# An antibody Fv against a DUF4326 domain-containing protein from Alphaproteobacteria

Target: MGEPIRMQRKRTPGWKMPPNTVSVTRPGKWGNPLRVGMWKDFTAADAVRQYQAWLDRDPAVRSYENCFGKPPSCEEIRAELGGKNLACWCALDQPCHADVLLELANRPSAPEPQHNGERR

Starting binder, with heavy (H:) and light (L:) chains each numbered sequentially: VH: QVQLPESGPRLVKPSETLSLTCSVSGESISINYYSWTWIRQHPGKGLEWIGNIYYNGDTNYSPSLKTRLTISIDTSKNQFYLRLNSATAADTAVYYCARKTTYFDDESGLLTKIDVWGQGTTVTVSS VL: DIVMTQSPLSLPVTPGEPASISCRSSQSLQLFPGVNFLDWYLQKPGQSPQLLIYLASKRASGVPDRFSGSGSGTYFTLKISRVEAEDVGVYYCMQSLENPYTFGQGTKVEIK

All structures and outcomes here are computer predictions, and none has been confirmed by experiment.

## Around the target's Glu65 and Asn66

Q: Is H:threonine 102 to serine a good or bad idea for binding?

A: A good idea: predicted affinity rises sharply, and this design becomes the parent, the best so far, on which trials build. Serine keeps threonine's contact with target Phe68 and adds a hydrogen bond to the Asn66 backbone. Shedding a methyl group may allow a closer fit. Elsewhere, H:Tyr54 gains a hydrogen bond to target Glu65, while contacts with Lys29 disappear.

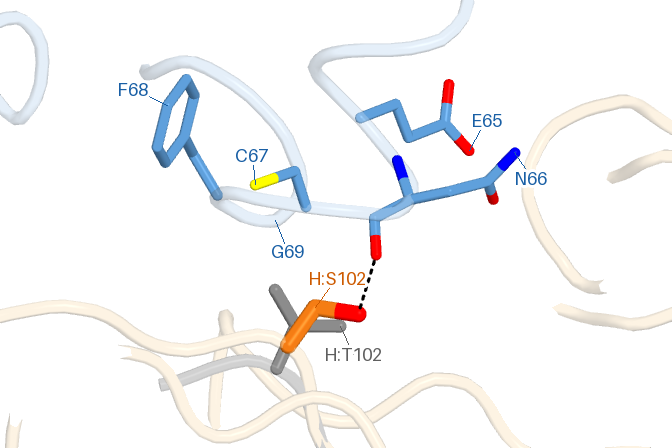
H:threonine 102 to serine near target Asn66 and Phe68, with the old binder overlaid on the new pose, the old side chain gray, the new orange and the target blue. Only one of the repeated predictions is pictured each time, with dashes for its possible hydrogen bonds; the description keeps to bonds found in a majority of the models.

Q: Do H:tyrosine 54 to histidine, H:serine 102 to tryptophan and L:phenylalanine 32 to alanine reduce binding?

A: Yes, predicted binding falls steeply, and no reliable pose emerges. In the parent, H:Tyr54 bonds to target Glu65, H:Ser102 sits against Asn66, and L:Phe32 covers Met38, Trp39, Tyr64 and Phe68. Tryptophan may crowd its site and alanine may leave a hydrophobic patch bare, but the effects cannot be separated.

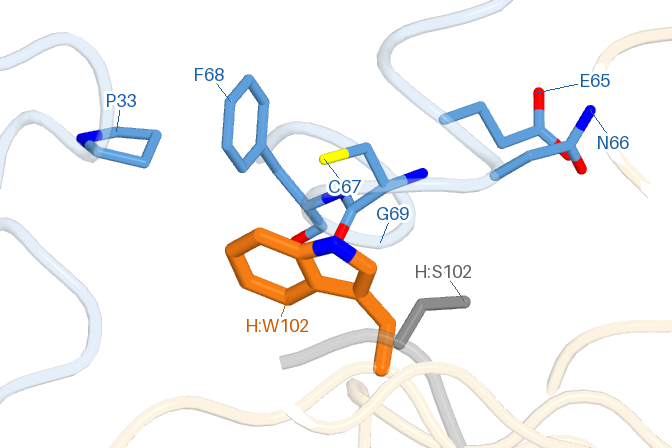
H:serine 102 to tryptophan, overlaid on the parent's pose near target Asn66 and Phe68.

Q: Do H:phenylalanine 104 to histidine, L:leucine 31 to glycine and L:tyrosine 101 to glycine give the target a stronger partner?

A: No, a much weaker one is predicted. H:104 shifts from target Pro33 to Arg35. Having no side chains, the glycines give up leucine's packing on target Tyr64 and Cys67 and tyrosine's hydrogen bond to Asn66, which plausibly contributes to the loss.

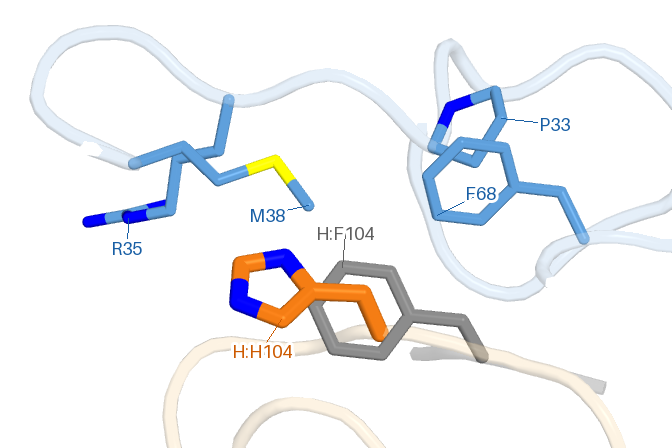
H:phenylalanine 104 to histidine near target Pro33 and Arg35.

Q: Are H:tyrosine 54 to phenylalanine and H:threonine 59 to alanine a good idea?

A: No, predicted binding drops. Phenylalanine still touches target Lys70 but lacks the hydroxyl that bonds to Glu65, and H:Asn60 loses its bond to Glu65 too. Neither residue at H:59 holds a steady contact, so the hydroxyl is the likelier cause.

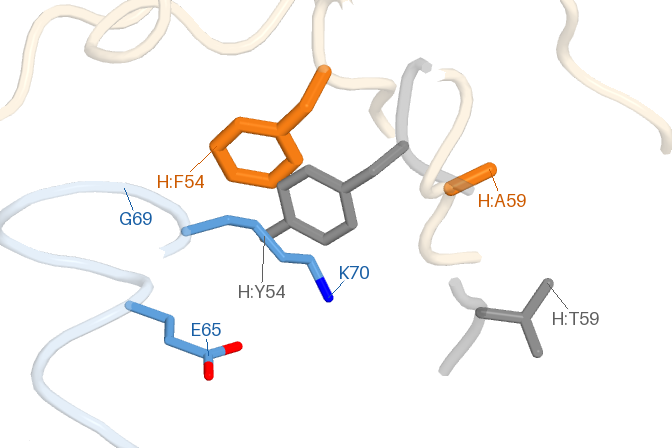
H:tyrosine 54 to phenylalanine and H:threonine 59 to alanine, with target Glu65, Gly69 and Lys70.

Q: Do H:tyrosine 103 to asparagine, H:aspartate 105 to glutamate and L:tyrosine 101 to asparagine reduce binding?

A: Yes, in the prediction they do. The two heavy-chain residues only graze the target to begin with. The shorter L:Asn101 loses tyrosine's hydrogen bond to target Asn66, and the salt bridge from H:Asp106 to Arg26 also goes. Either loss could matter.

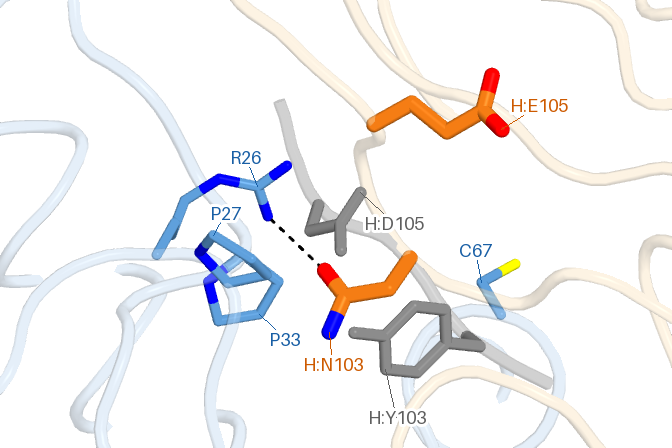
H:tyrosine 103 to asparagine and H:aspartate 105 to glutamate, with target Arg26, Pro27 and Cys67.

## The first loop of each chain

Q: Does L:proline 33 to isoleucine give the target a stronger partner?

A: No, a roughly equivalent one is predicted, so the parent stays. Proline rests on target Trp39. Isoleucine also reaches Met38 and, having the backbone NH that proline lacks, can donate a hydrogen bond; one forms between its backbone and that of Met38. Lost contacts with target Glu65 and Tyr64 may offset these gains.

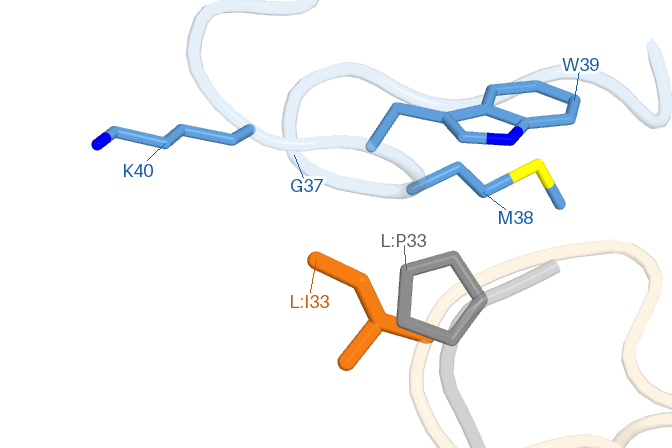
L:proline 33 to isoleucine beside target Met38 and Trp39.

Q: Is it a good idea to combine H:asparagine 32 to phenylalanine, L:phenylalanine 32 to tyrosine and L:proline 33 to isoleucine?

A: Yes, predicted affinity rises, and all three enter the new parent. Where asparagine only brushes target Lys70, the larger H:Phe32 lies against Gly28 and Lys29. L:Tyr32 keeps the ring contacts with target Met38, Trp39 and Phe68, though not Tyr64, while L:Ile33 makes only glancing contact. Isoleucine alone changes little, which suggests that one or both new rings help.

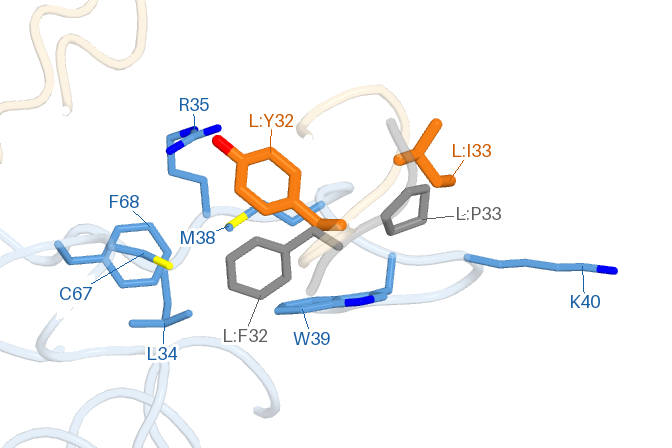
L:phenylalanine 32 to tyrosine and L:proline 33 to isoleucine, with target Met38, Trp39 and Phe68.

Q: Do H:phenylalanine 32 to serine and H:tyrosine 54 to phenylalanine reduce binding?

A: Yes, the predicted loss is large, and the model finds no dependable pose. The pair removes both the ring on target Gly28 and Lys29 and the hydroxyl bonded to Glu65, so two separate footholds may be failing together.

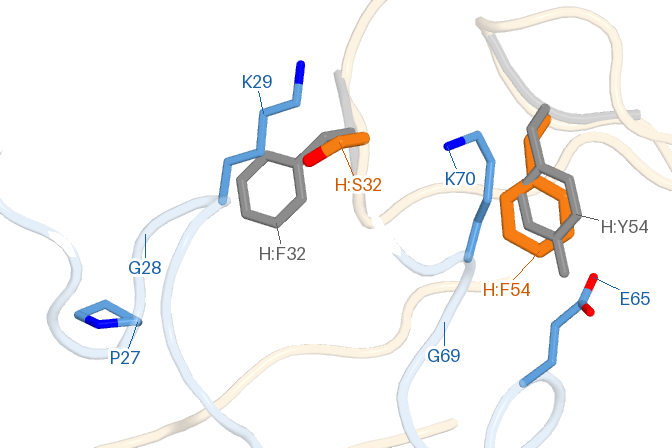
H:phenylalanine 32 to serine and H:tyrosine 54 to phenylalanine, overlaid on the parent's pose near target Gly28, Lys29 and Glu65.

Q: Do H:phenylalanine 32 to histidine and L:isoleucine 33 to tyrosine make a stronger partner?

A: No, predicted binding is about equal, and the parent stays. Histidine loses target Gly28 but keeps Lys29, suggesting that another flat ring can serve here. Tyrosine, like isoleucine, only skims target Met38 and Lys40.

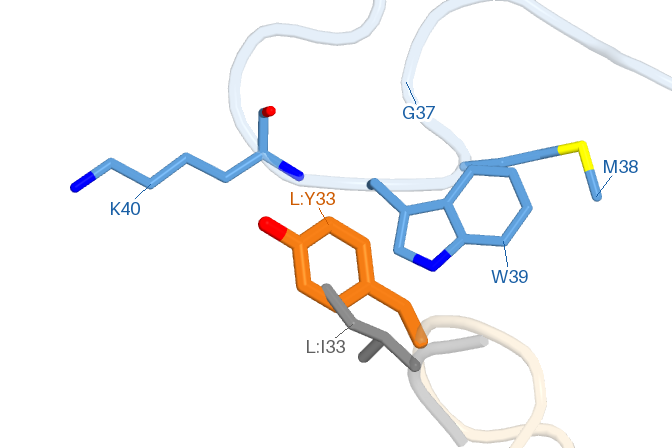
L:isoleucine 33 to tyrosine near target Met38 and Lys40.

## Acidic residues in the heavy loops

Q: Are H:aspartate 58 to glutamate and H:phenylalanine 104 to tyrosine good or bad for binding?

A: Good: predicted affinity rises, and both join the parent. Glutamate keeps the salt bridge to target Arg57 and, being one carbon longer, also lies against Lys70. Tyrosine rests on target Arg26 and Arg35 just as phenylalanine does. The extra reach may help, but neither substitution is tested alone.

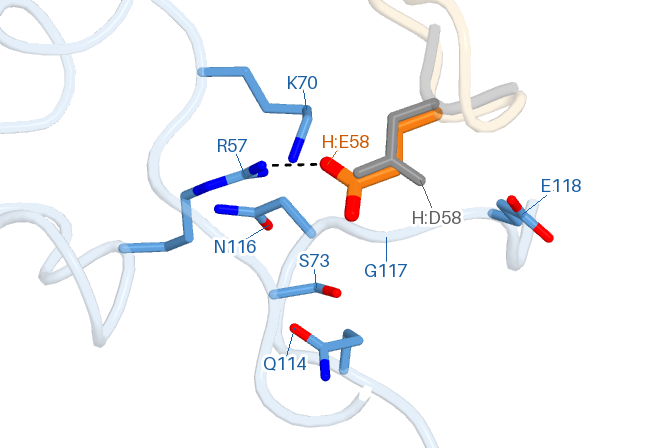
H:aspartate 58 to glutamate near target Arg57 and Lys70.

Q: Do H:aspartate 106 to glutamine, L:isoleucine 33 to phenylalanine and L:asparagine 99 to histidine reduce binding?

A: Yes, predicted binding falls greatly, with no trustworthy pose. Neutral glutamine cannot keep the salt bridge to target Arg26, and histidine may disturb L:Asn99's hydrogen bond to Asn66. L:Ile33 contacts target Met38 and Trp39 in this parent, but the earlier tolerance of tyrosine there makes phenylalanine a less likely culprit.

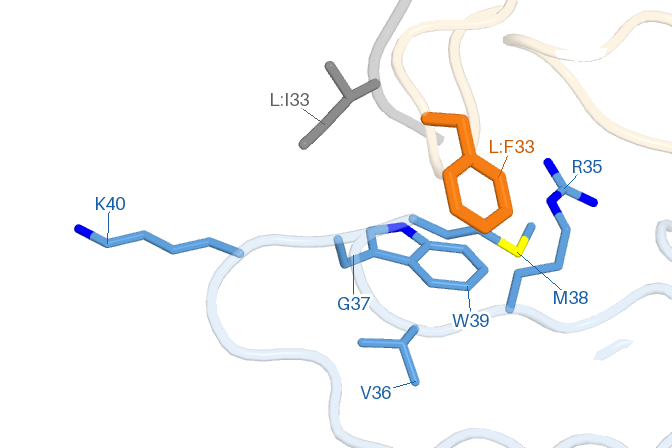
L:isoleucine 33 to phenylalanine, overlaid on the parent's pose near target Met38 and Trp39.

Q: Do H:tyrosine 54 to phenylalanine and H:aspartate 105 to glycine make a stronger partner?

A: No, a far weaker one is predicted, and its placement is uncertain. The hydroxyl that bonds to target Glu65 is again missing. Glycine also removes a side chain that rests against target Pro27 and may loosen the loop.

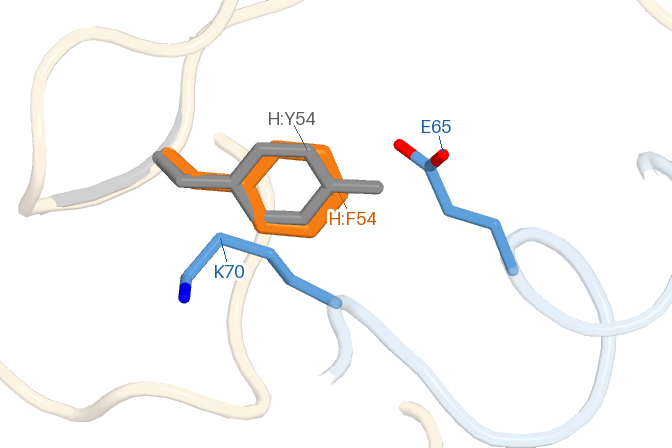
H:tyrosine 54 to phenylalanine, overlaid on the parent's pose with target Glu65 and Lys70.

## H:32 and the second heavy loop

Q: Are H:phenylalanine 32 to serine, H:asparagine 56 to aspartate and L:isoleucine 33 to proline a good idea?

A: No, predicted binding drops. Aspartate turns a simple contact with target Lys70 into a salt bridge, but serine leaves Gly28 and Lys29, and proline loses the backbone bond to Met38. H:Tyr55 also stops packing against target Lys70 and Glu76. One new charge pair apparently cannot offset these losses.

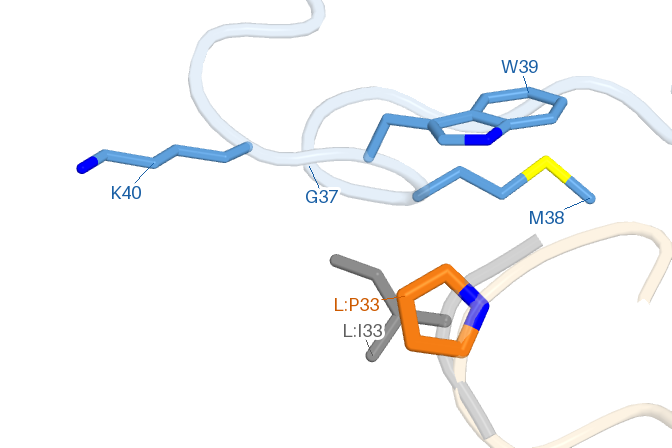
L:isoleucine 33 to proline beside target Met38 and Trp39.

Q: Do H:phenylalanine 32 to glutamate, H:asparagine 60 to tyrosine and H:tyrosine 61 to glutamate reduce binding?

A: Yes, severely in the prediction, and no pose is convincing. Glutamate might seem to suit target Lys29, but it replaces the ring packed there. Bulky tyrosine may disrupt H:Asn60's hydrogen bond to target Glu65. H:Tyr61 has no steady contact, so any effect there may be indirect.

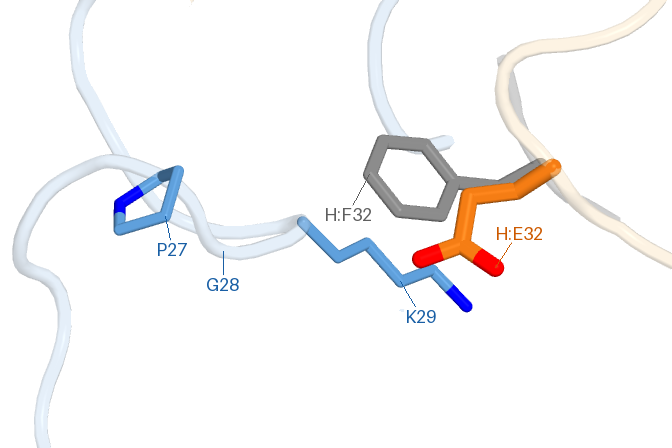
H:phenylalanine 32 to glutamate, overlaid on the parent's pose near target Gly28 and Lys29.

## The whole interface

The best design carries H:Phe32, H:Glu58, H:Ser102, H:Tyr104, L:Tyr32 and L:Ile33. It has a confidently modelled interface and is predicted to bind far better than the start.

Its sequence: VH: QVQLPESGPRLVKPSETLSLTCSVSGESISIFYYSWTWIRQHPGKGLEWIGNIYYNGETNYSPSLKTRLTISIDTSKNQFYLRLNSATAADTAVYYCARKTSYYDDESGLLTKIDVWGQGTTVTVSS VL: DIVMTQSPLSLPVTPGEPASISCRSSQSLQLYIGVNFLDWYLQKPGQSPQLLIYLASKRASGVPDRFSGSGSGTYFTLKISRVEAEDVGVYYCMQSLENPYTFGQGTKVEIK

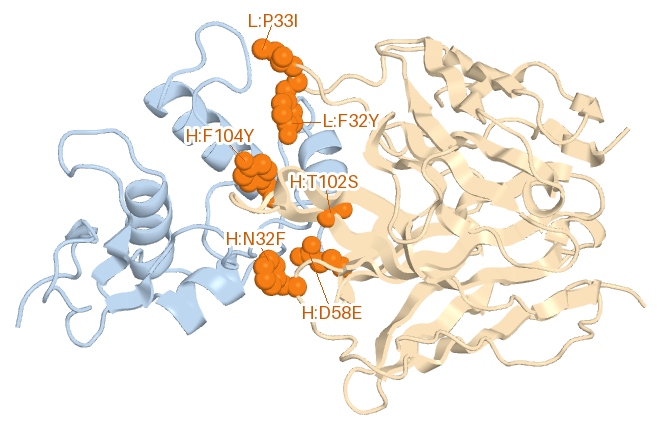
The final complex, with the target pale blue, the binder pale orange and the substituted side chains as orange spheres.

The predictions favor hydrogen-bonding partners around target Glu65 and Asn66. Glu65 is met by H:Tyr54 and H:Asn60, and Asn66 by H:Lys100, L:Asn99, L:Tyr101 and the small H:Ser102, the only substitution shown to help on its own.

Nearby, they favor hydrophobic or aromatic cover: L:Leu31 on target Tyr64, Cys67 and Phe68, L:Tyr32 on Met38, Trp39 and Phe68, and a ring at H:32 against Lys29. The target's arginines pair with acids, Arg26 with H:Asp106 and Arg57 with H:Glu58, while H:Tyr104 lies against Arg26 and Arg35. L:33 appears tolerant of different side chains.

The predictions argue against removing the H:Tyr54 hydroxyl, shrinking L:Leu31, L:Tyr32 or L:Tyr101, adding bulk at H:102, neutralizing H:Asp106, or putting serine or glutamate at H:32. These warnings are inferences, since each rests on substitutions made in combination.